# Side-chain substitutions in a nanobody modelled against ribonuclease VapC

The target was ribonuclease VapC from Pseudomonadota: MKYLLDTNVFREIGKTAPHENVVAWLKGVDDADIAISALTVREVTKGVAKFRARKQDIAQEIERRVAATFDAFVDRILPVDRDVAALWGNLLADSEKHIDDTGIAATARVHGLVLVTRTSAI

The starting nanobody, numbered sequentially along its chain, was: QVQLQESGGGLVQPGGSLRLSCIASGRTSGIYEMGWFRQVPGKERTFVSGILWKSGIIYYVNSVKGRFTISRDRAKNTVYLQMNSLKPEDTAVYYCAAEEIIKKTRYWGQGTQVTVSS

The predicted pose of the binder on its target:
Amino acid sequence: MKYLLDTNVFREIGKTAPHENVVAWLKGVDDADIAISALTVREVTKGVAKFRARKQDIAQEIERRVAATFDAFVDRILPVDRDVAALWGNLLADSEKHIDDTGIAATARVHGLVLVTRTSAI
Amino acid sequence: QVQLQESGGGLVQPGGSLRLSCIASGRTSGIYEMGWFRQVPGKERTFVSGILWKSGIIYYVNSVKGRFTISRDRAKNTVYLQMNSLKPEDTAVYYCAAEEIIKKTRYWGQGTQVTVSS
Repeated sequence: MKYLLDTNVFREIGKTAPHENVVAWLKGVDDADIAISALTVREVTKGVAKFRARKQDIAQEIERRVAATFDAFVDRILPVDRDVAALWGNLLADSEKHIDDTGIAATARVHGLVLVTRTSAI
Repeated sequence: QVQLQESGGGLVQPGGSLRLSCIASGRTSGIYEMGWFRQVPGKERTFVSGILWKSGIIYYVNSVKGRFTISRDRAKNTVYLQMNSLKPEDTAVYYCAAEEIIKKTRYWGQGTQVTVSS
């Protein structure tokens, strides 16, 4: 396990037409080397729930795609445990701007993972 | 590469049953969903049913719920579609699909014809 995906890169996996550079990067790595944070699960789940409220007809296909993507990562979803929460809290003492991004960064640091963003994947 | 081999199609009368099988071979470790699509001439392939490979969560299109049952044998990398109470509307070429969800790659079988006609 080498990489932690940020929420925006993970969203590309669930899209019908993902950004080609993100797909190329994903094809160049072993699936076992990539993980996501439980914070990404929360953000994606929130987005799907909001979409369902507005677009019921097509929400079922999107929900299926998201569920399939979570199932693909089922053993590689990293929790906000005590060590992550403690580092996250320390980092938030400097700034509370981008709270969730800071939590994902704390997760990467605790686990010694490289954080992958759209900029770094492109 | 993943290769998919379908079997079990044929001609049946309305109300009849068929069981489709699909065996996946090759590099299957990245496959996280398998399932079935169908295609009538002049139209795009449409989703019928799928099963998530690790959790076993199952999906059906509404038109087949209660009539079709998807199942799997993980040891054989095989997915099955039991099709009961078949209707003329179910007439199509049925394609097995396997999804490399993370790599964004979908593999297709050759298709098997299902014809429901009196």

All structures were computed, and each effect was derived by comparing predicted interfaces rather than by measurement.

## CDR2 and target D71

In the first round, the model indicated that K54N left the interface intact. The binder's lysine had formed a salt bridge with target D75. Asparagine lost this but kept the backbone hydrogen bond to D71 and the packing on V74, while adding a hydrogen bond to the D71 backbone. These changes may have offset one another, and the parent sequence was retained.

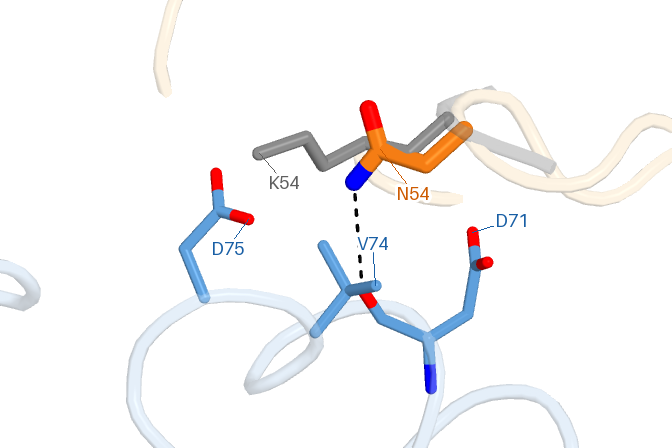
K54N beside target D71, V74 and D75, with the old side chain in gray, the new one in orange and target residues in blue. Each close-up shows one of several predicted models, with close polar atoms joined by dashes; the discussion ignores those that don't recur across predictions.

For S55L, the prediction was weaker binding. The binder's serine had hydrogen-bonded to target D71 through both backbone and side chain. Leucine kept the backbone bond and packed against D71 and V74, which apparently did not repay the lost hydroxyl in this background.

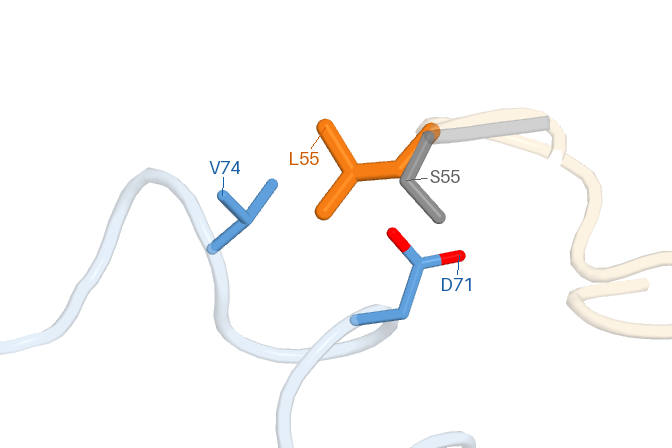
S55L beside target D71 and V74.

After S55G, the binder was expected to show a large loss in affinity relative to the parent sequence. No reliable pose emerged. Glycine removes the hydroxyl that bonded to target D71 and may also have loosened the loop.

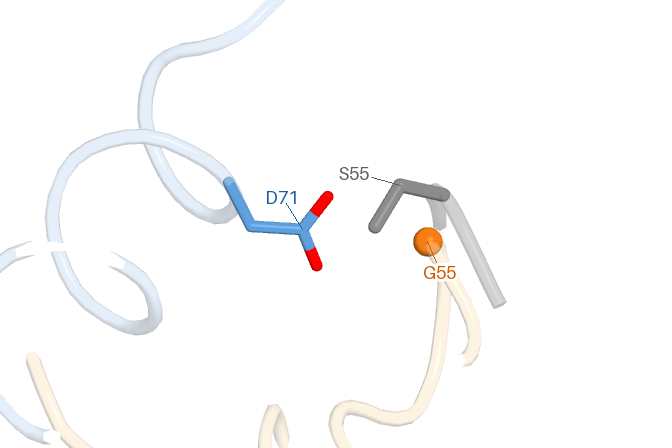
S55G beside target D71.

The model suggested that K54Y+S55A greatly weakened the interface, and it again could not place the binder with confidence. The pair removed the charge facing target D75 and the hydroxyl facing D71, but their separate effects were unresolved. K54 and S55 both remained.

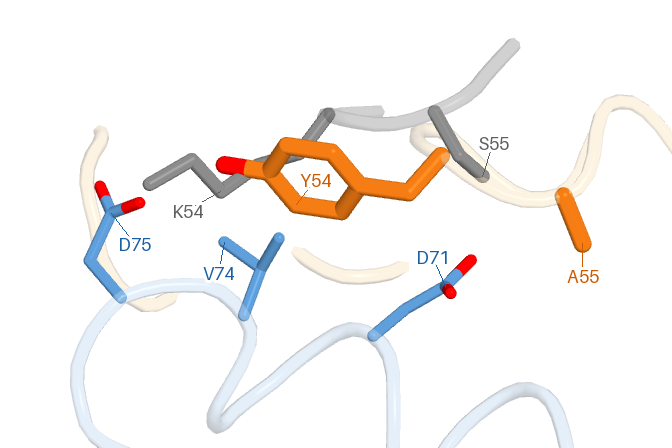
K54Y+S55A beside target D71, V74 and D75.

## CDR1 and CDR2 around target A72

With Y32R, predicted binding fell. Arginine packed on target A72 as the binder's tyrosine had, so the contacts did not explain the loss. A long, charged side chain may have been poorly suited to this small nonpolar patch.

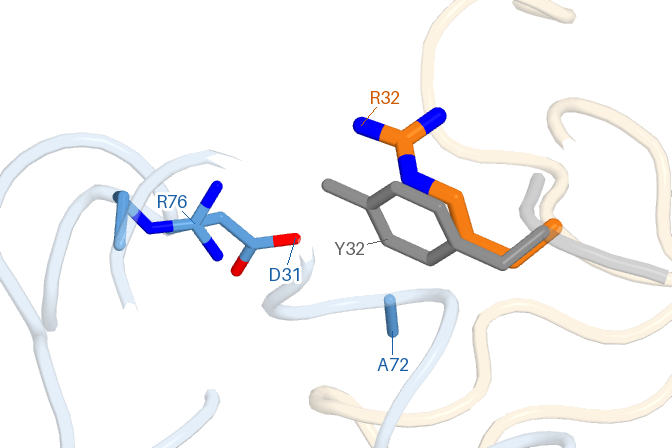
Y32R near target D31, A72 and R76.

Y32S gave an expected gain in affinity and entered the parent sequence. Serine only grazed target D71 and A72, and binder I101 also lost its contact with A72. Since less contact accompanied a better result, a small residue may have let the neighbouring loops settle more favourably than tyrosine or arginine did.

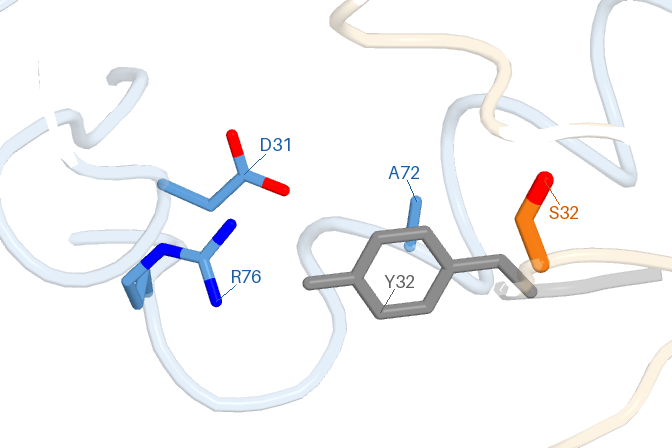
Y32S near target D31, A72 and R76.

Tested on this new background, K54N again left the modelled interface about as strong. Here the binder's lysine lacked the bridge to target D75 and lay near the like charge of R76. Asparagine removed that proximity, bonded to the D71 backbone and packed on V74, but without net benefit, so K54 stayed.

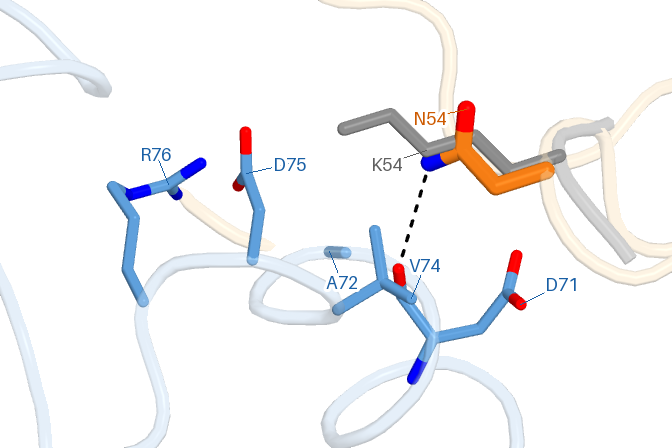
K54N among target D71, A72, V74, D75 and R76.

## CDR2 at target R64 and the CDR3 loop

For Y59W+K103Y, binding was predicted to decrease. Tryptophan extended the binder's packing from target R64 to A67. In CDR3, tyrosine still packed on target L26 and K27, but lost the salt bridge to D31 and hydrogen-bonded to the backbone of V29 and D31 instead of L26 and V29. Binder E99 gained a salt bridge to target R65, while binder K104 and R106 came near that same positive charge. Neither substitution could be blamed alone, and neither was kept.

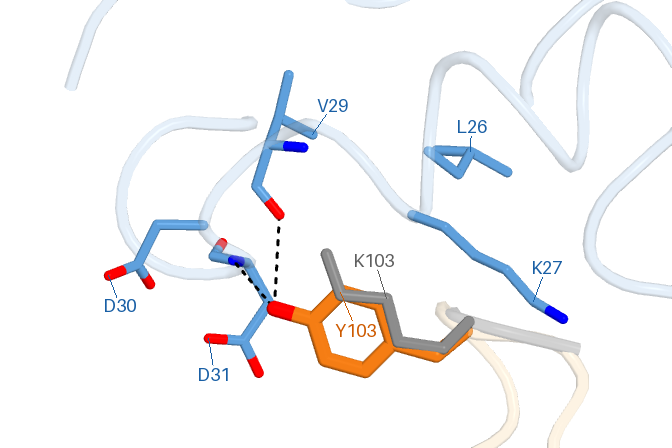
K103Y beside target L26, K27, V29 and D31.

Y59N left the binder with lower expected affinity than the parent sequence. Tyrosine had lain against target R64, whereas asparagine scarcely reached it. The loss occurred even though binder R106 was no longer near the like charge of R64, suggesting that the ring provided useful packing.

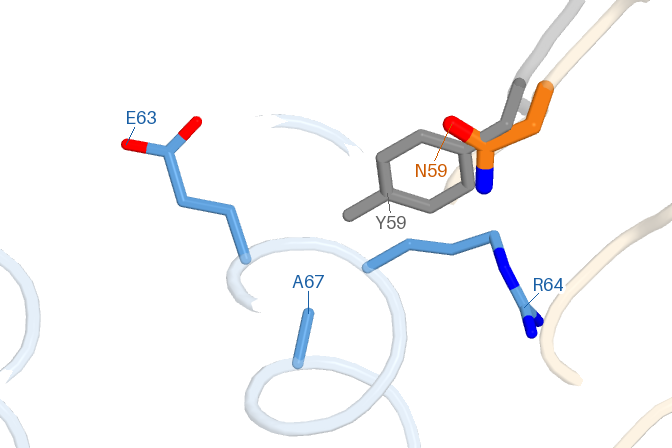
Y59N near target E63, R64 and A67.

According to the model, K104H strengthened the interface, and it was carried forward. The binder's lysine had hydrogen-bonded to the backbone of target I13 and K15 and packed on I13, P18 and V23. Histidine bonded to the T16 backbone and packed on T16, P18 and V23. Binder E99 also gained a salt bridge to target R65, although binder R106 drew near R65 too. A compact, largely neutral ring may have suited this site beside the target's positive charges.

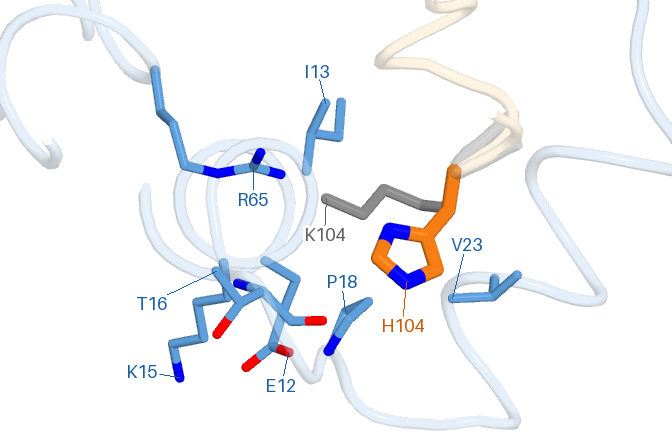
K104H among target I13, K15, T16, P18, V23 and R65.

The prediction for Y59V+I102D was a steep fall in binding, with no dependable pose. Valine removed the ring facing target R64. Aspartate placed a negative charge where the binder's isoleucine had packed on target I34, A72, F73 and the acidic D31. Burying that charge was a plausible cost, although it was not tested alone.

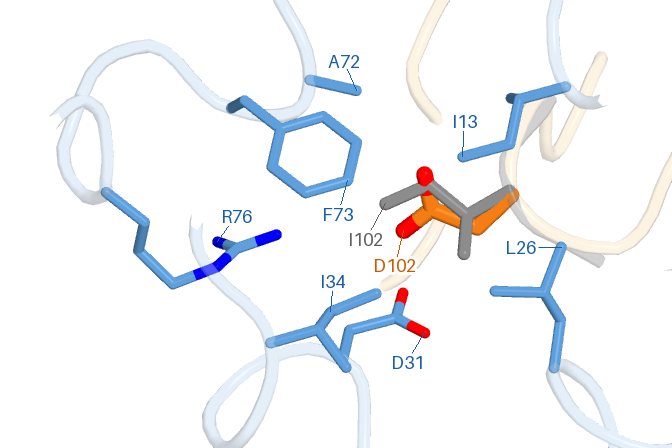
I102D overlaid on the parent pose, near target D31, I34, A72 and F73.

After S55L+Y59F, the binder was expected to gain affinity, and both substitutions joined the parent sequence. Leucine again exchanged the serine's side-chain hydrogen bond for packing on target D71 and V74, while phenylalanine preserved the packing on R64. S55L alone had been unfavourable earlier, so the gain could have reflected Y59F, the combination, or the background now containing S32 and H104.

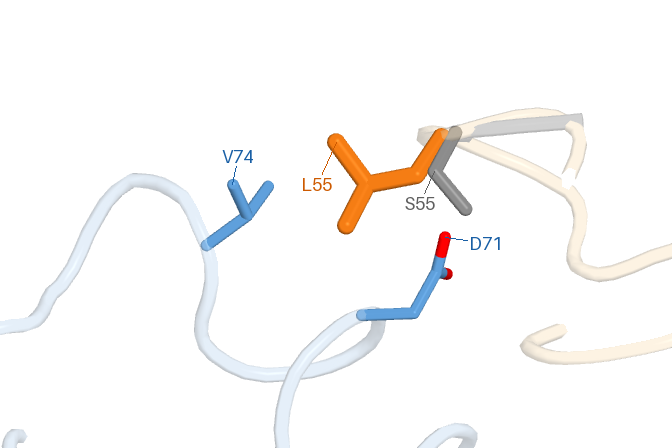
S55L beside target D71 and V74.

## CDR3 and CDR2 along the target helices

The model indicated that I101L weakened the interface. The binder's isoleucine had packed on target I13, R65, A68 and T69. Leucine lost the R65 contact, and the salt bridge from binder E99 to R65 disappeared too. Because the two residues are isomers, the position of the branch probably mattered.

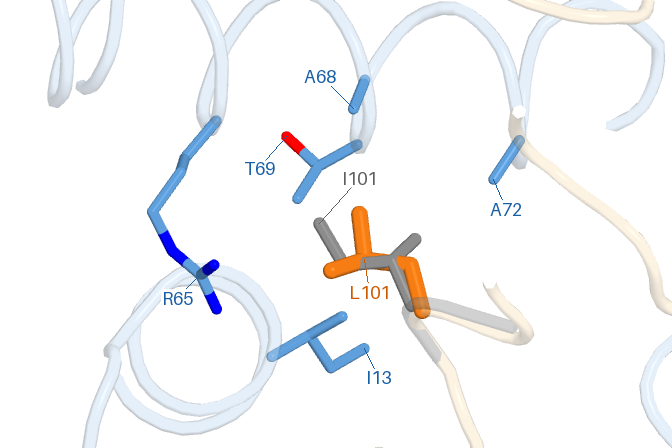
I101L among target I13, R65, A68 and T69.

For L55K+I101Y, predicted binding dropped sharply. Lysine reproduced the leucine's contacts with target D71 and V74. Tyrosine hydrogen-bonded to target R64 and still packed on R65 and A68, but lost I13 and T69, and binder E99 again lost its salt bridge. These changes pointed to a poor fit at binder position 101, though a cost from lysine could not be excluded.

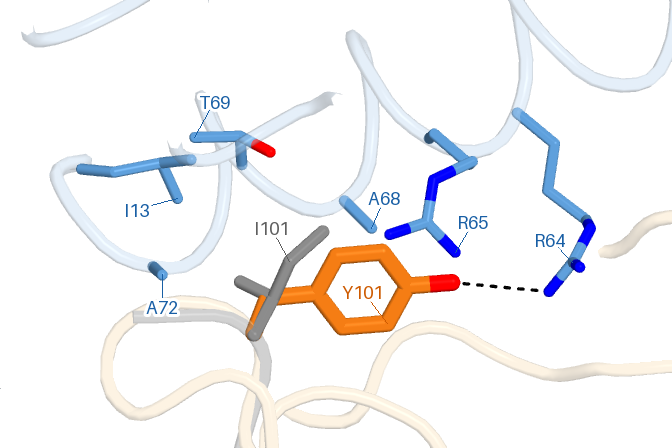
I101Y among target I13, R64, R65, A68 and T69.

With L55M, expected affinity was on a par with the parent sequence. Methionine kept the backbone hydrogen bond to target D71 and the packing on D71 and V74, consistent with a site that accepted either nonpolar side chain. L55 was retained.

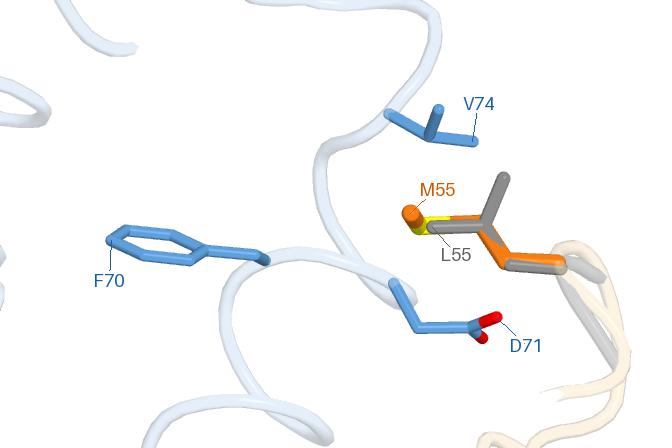
L55M beside target F70, D71 and V74.

The model suggested that K103L weakened the interface. Leucine touched only target K27, giving up the salt bridge to D31 and the hydrogen bonds to the L26 and V29 backbone. Binder I101 also lost target I13. New packing of binder K54 on target D71 and binder I102 on target L26 apparently did not make up for the missing amino group, and K103 stayed.

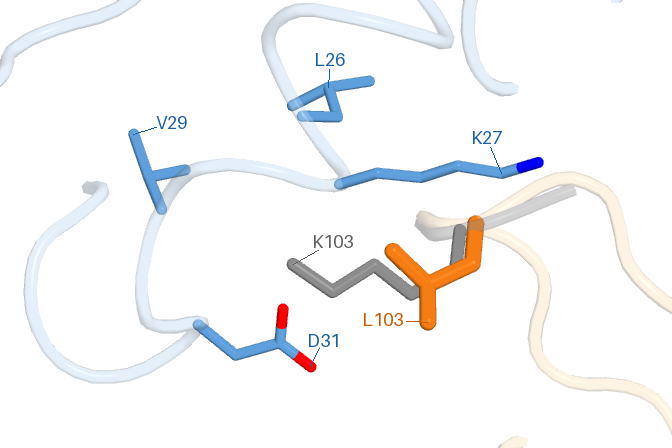
K103L beside target L26, K27, V29 and D31.

## The interface as a whole

The best design carried Y32S+S55L+Y59F+K104H, had a confidently modelled interface and was predicted to bind far better than the starting nanobody: QVQLQESGGGLVQPGGSLRLSCIASGRTSGISEMGWFRQVPGKERTFVSGILWKLGIIFYVNSVKGRFTISRDRAKNTVYLQMNSLKPEDTAVYYCAAEEIIKHTRYWGQGTQVTVSS

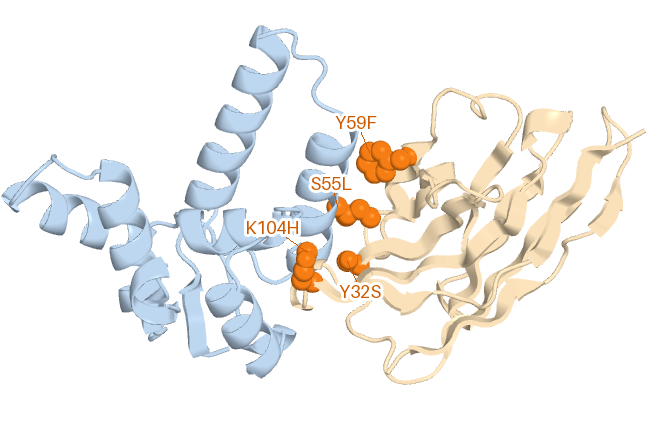
The final complex, with the target in pale blue, the binder in pale orange and the side chains that differ from the start as orange spheres.

The predictions favoured a CDR3 that combined close packing with well-placed polar groups. Binder I101 fitted among target I13, R65, A68 and T69, and binder I102 covered the nonpolar patch at target I34, A72 and F73. Binder position 103 favoured lysine, which engaged target D31 and the nearby backbone, while position 104 favoured histidine against target T16, P18 and V23. Acidic binder residues E33 and E99 paired with target R64 and R65, respectively.

Elsewhere, the predictions favoured a small serine at binder position 32 and a tyrosine or phenylalanine ring at position 59 against target R64. Binder positions 54 and 55 held target D71 through backbone hydrogen bonds, with lysine or asparagine accepted at 54 and, in the final background, leucine or methionine at 55. The substitutions to avoid were arginine at 32, glycine at 55, asparagine at 59, and leucine at 101 or 103. Tyrosine at 101 and aspartate at 102 were also suspect, although each had been tested only alongside another substitution.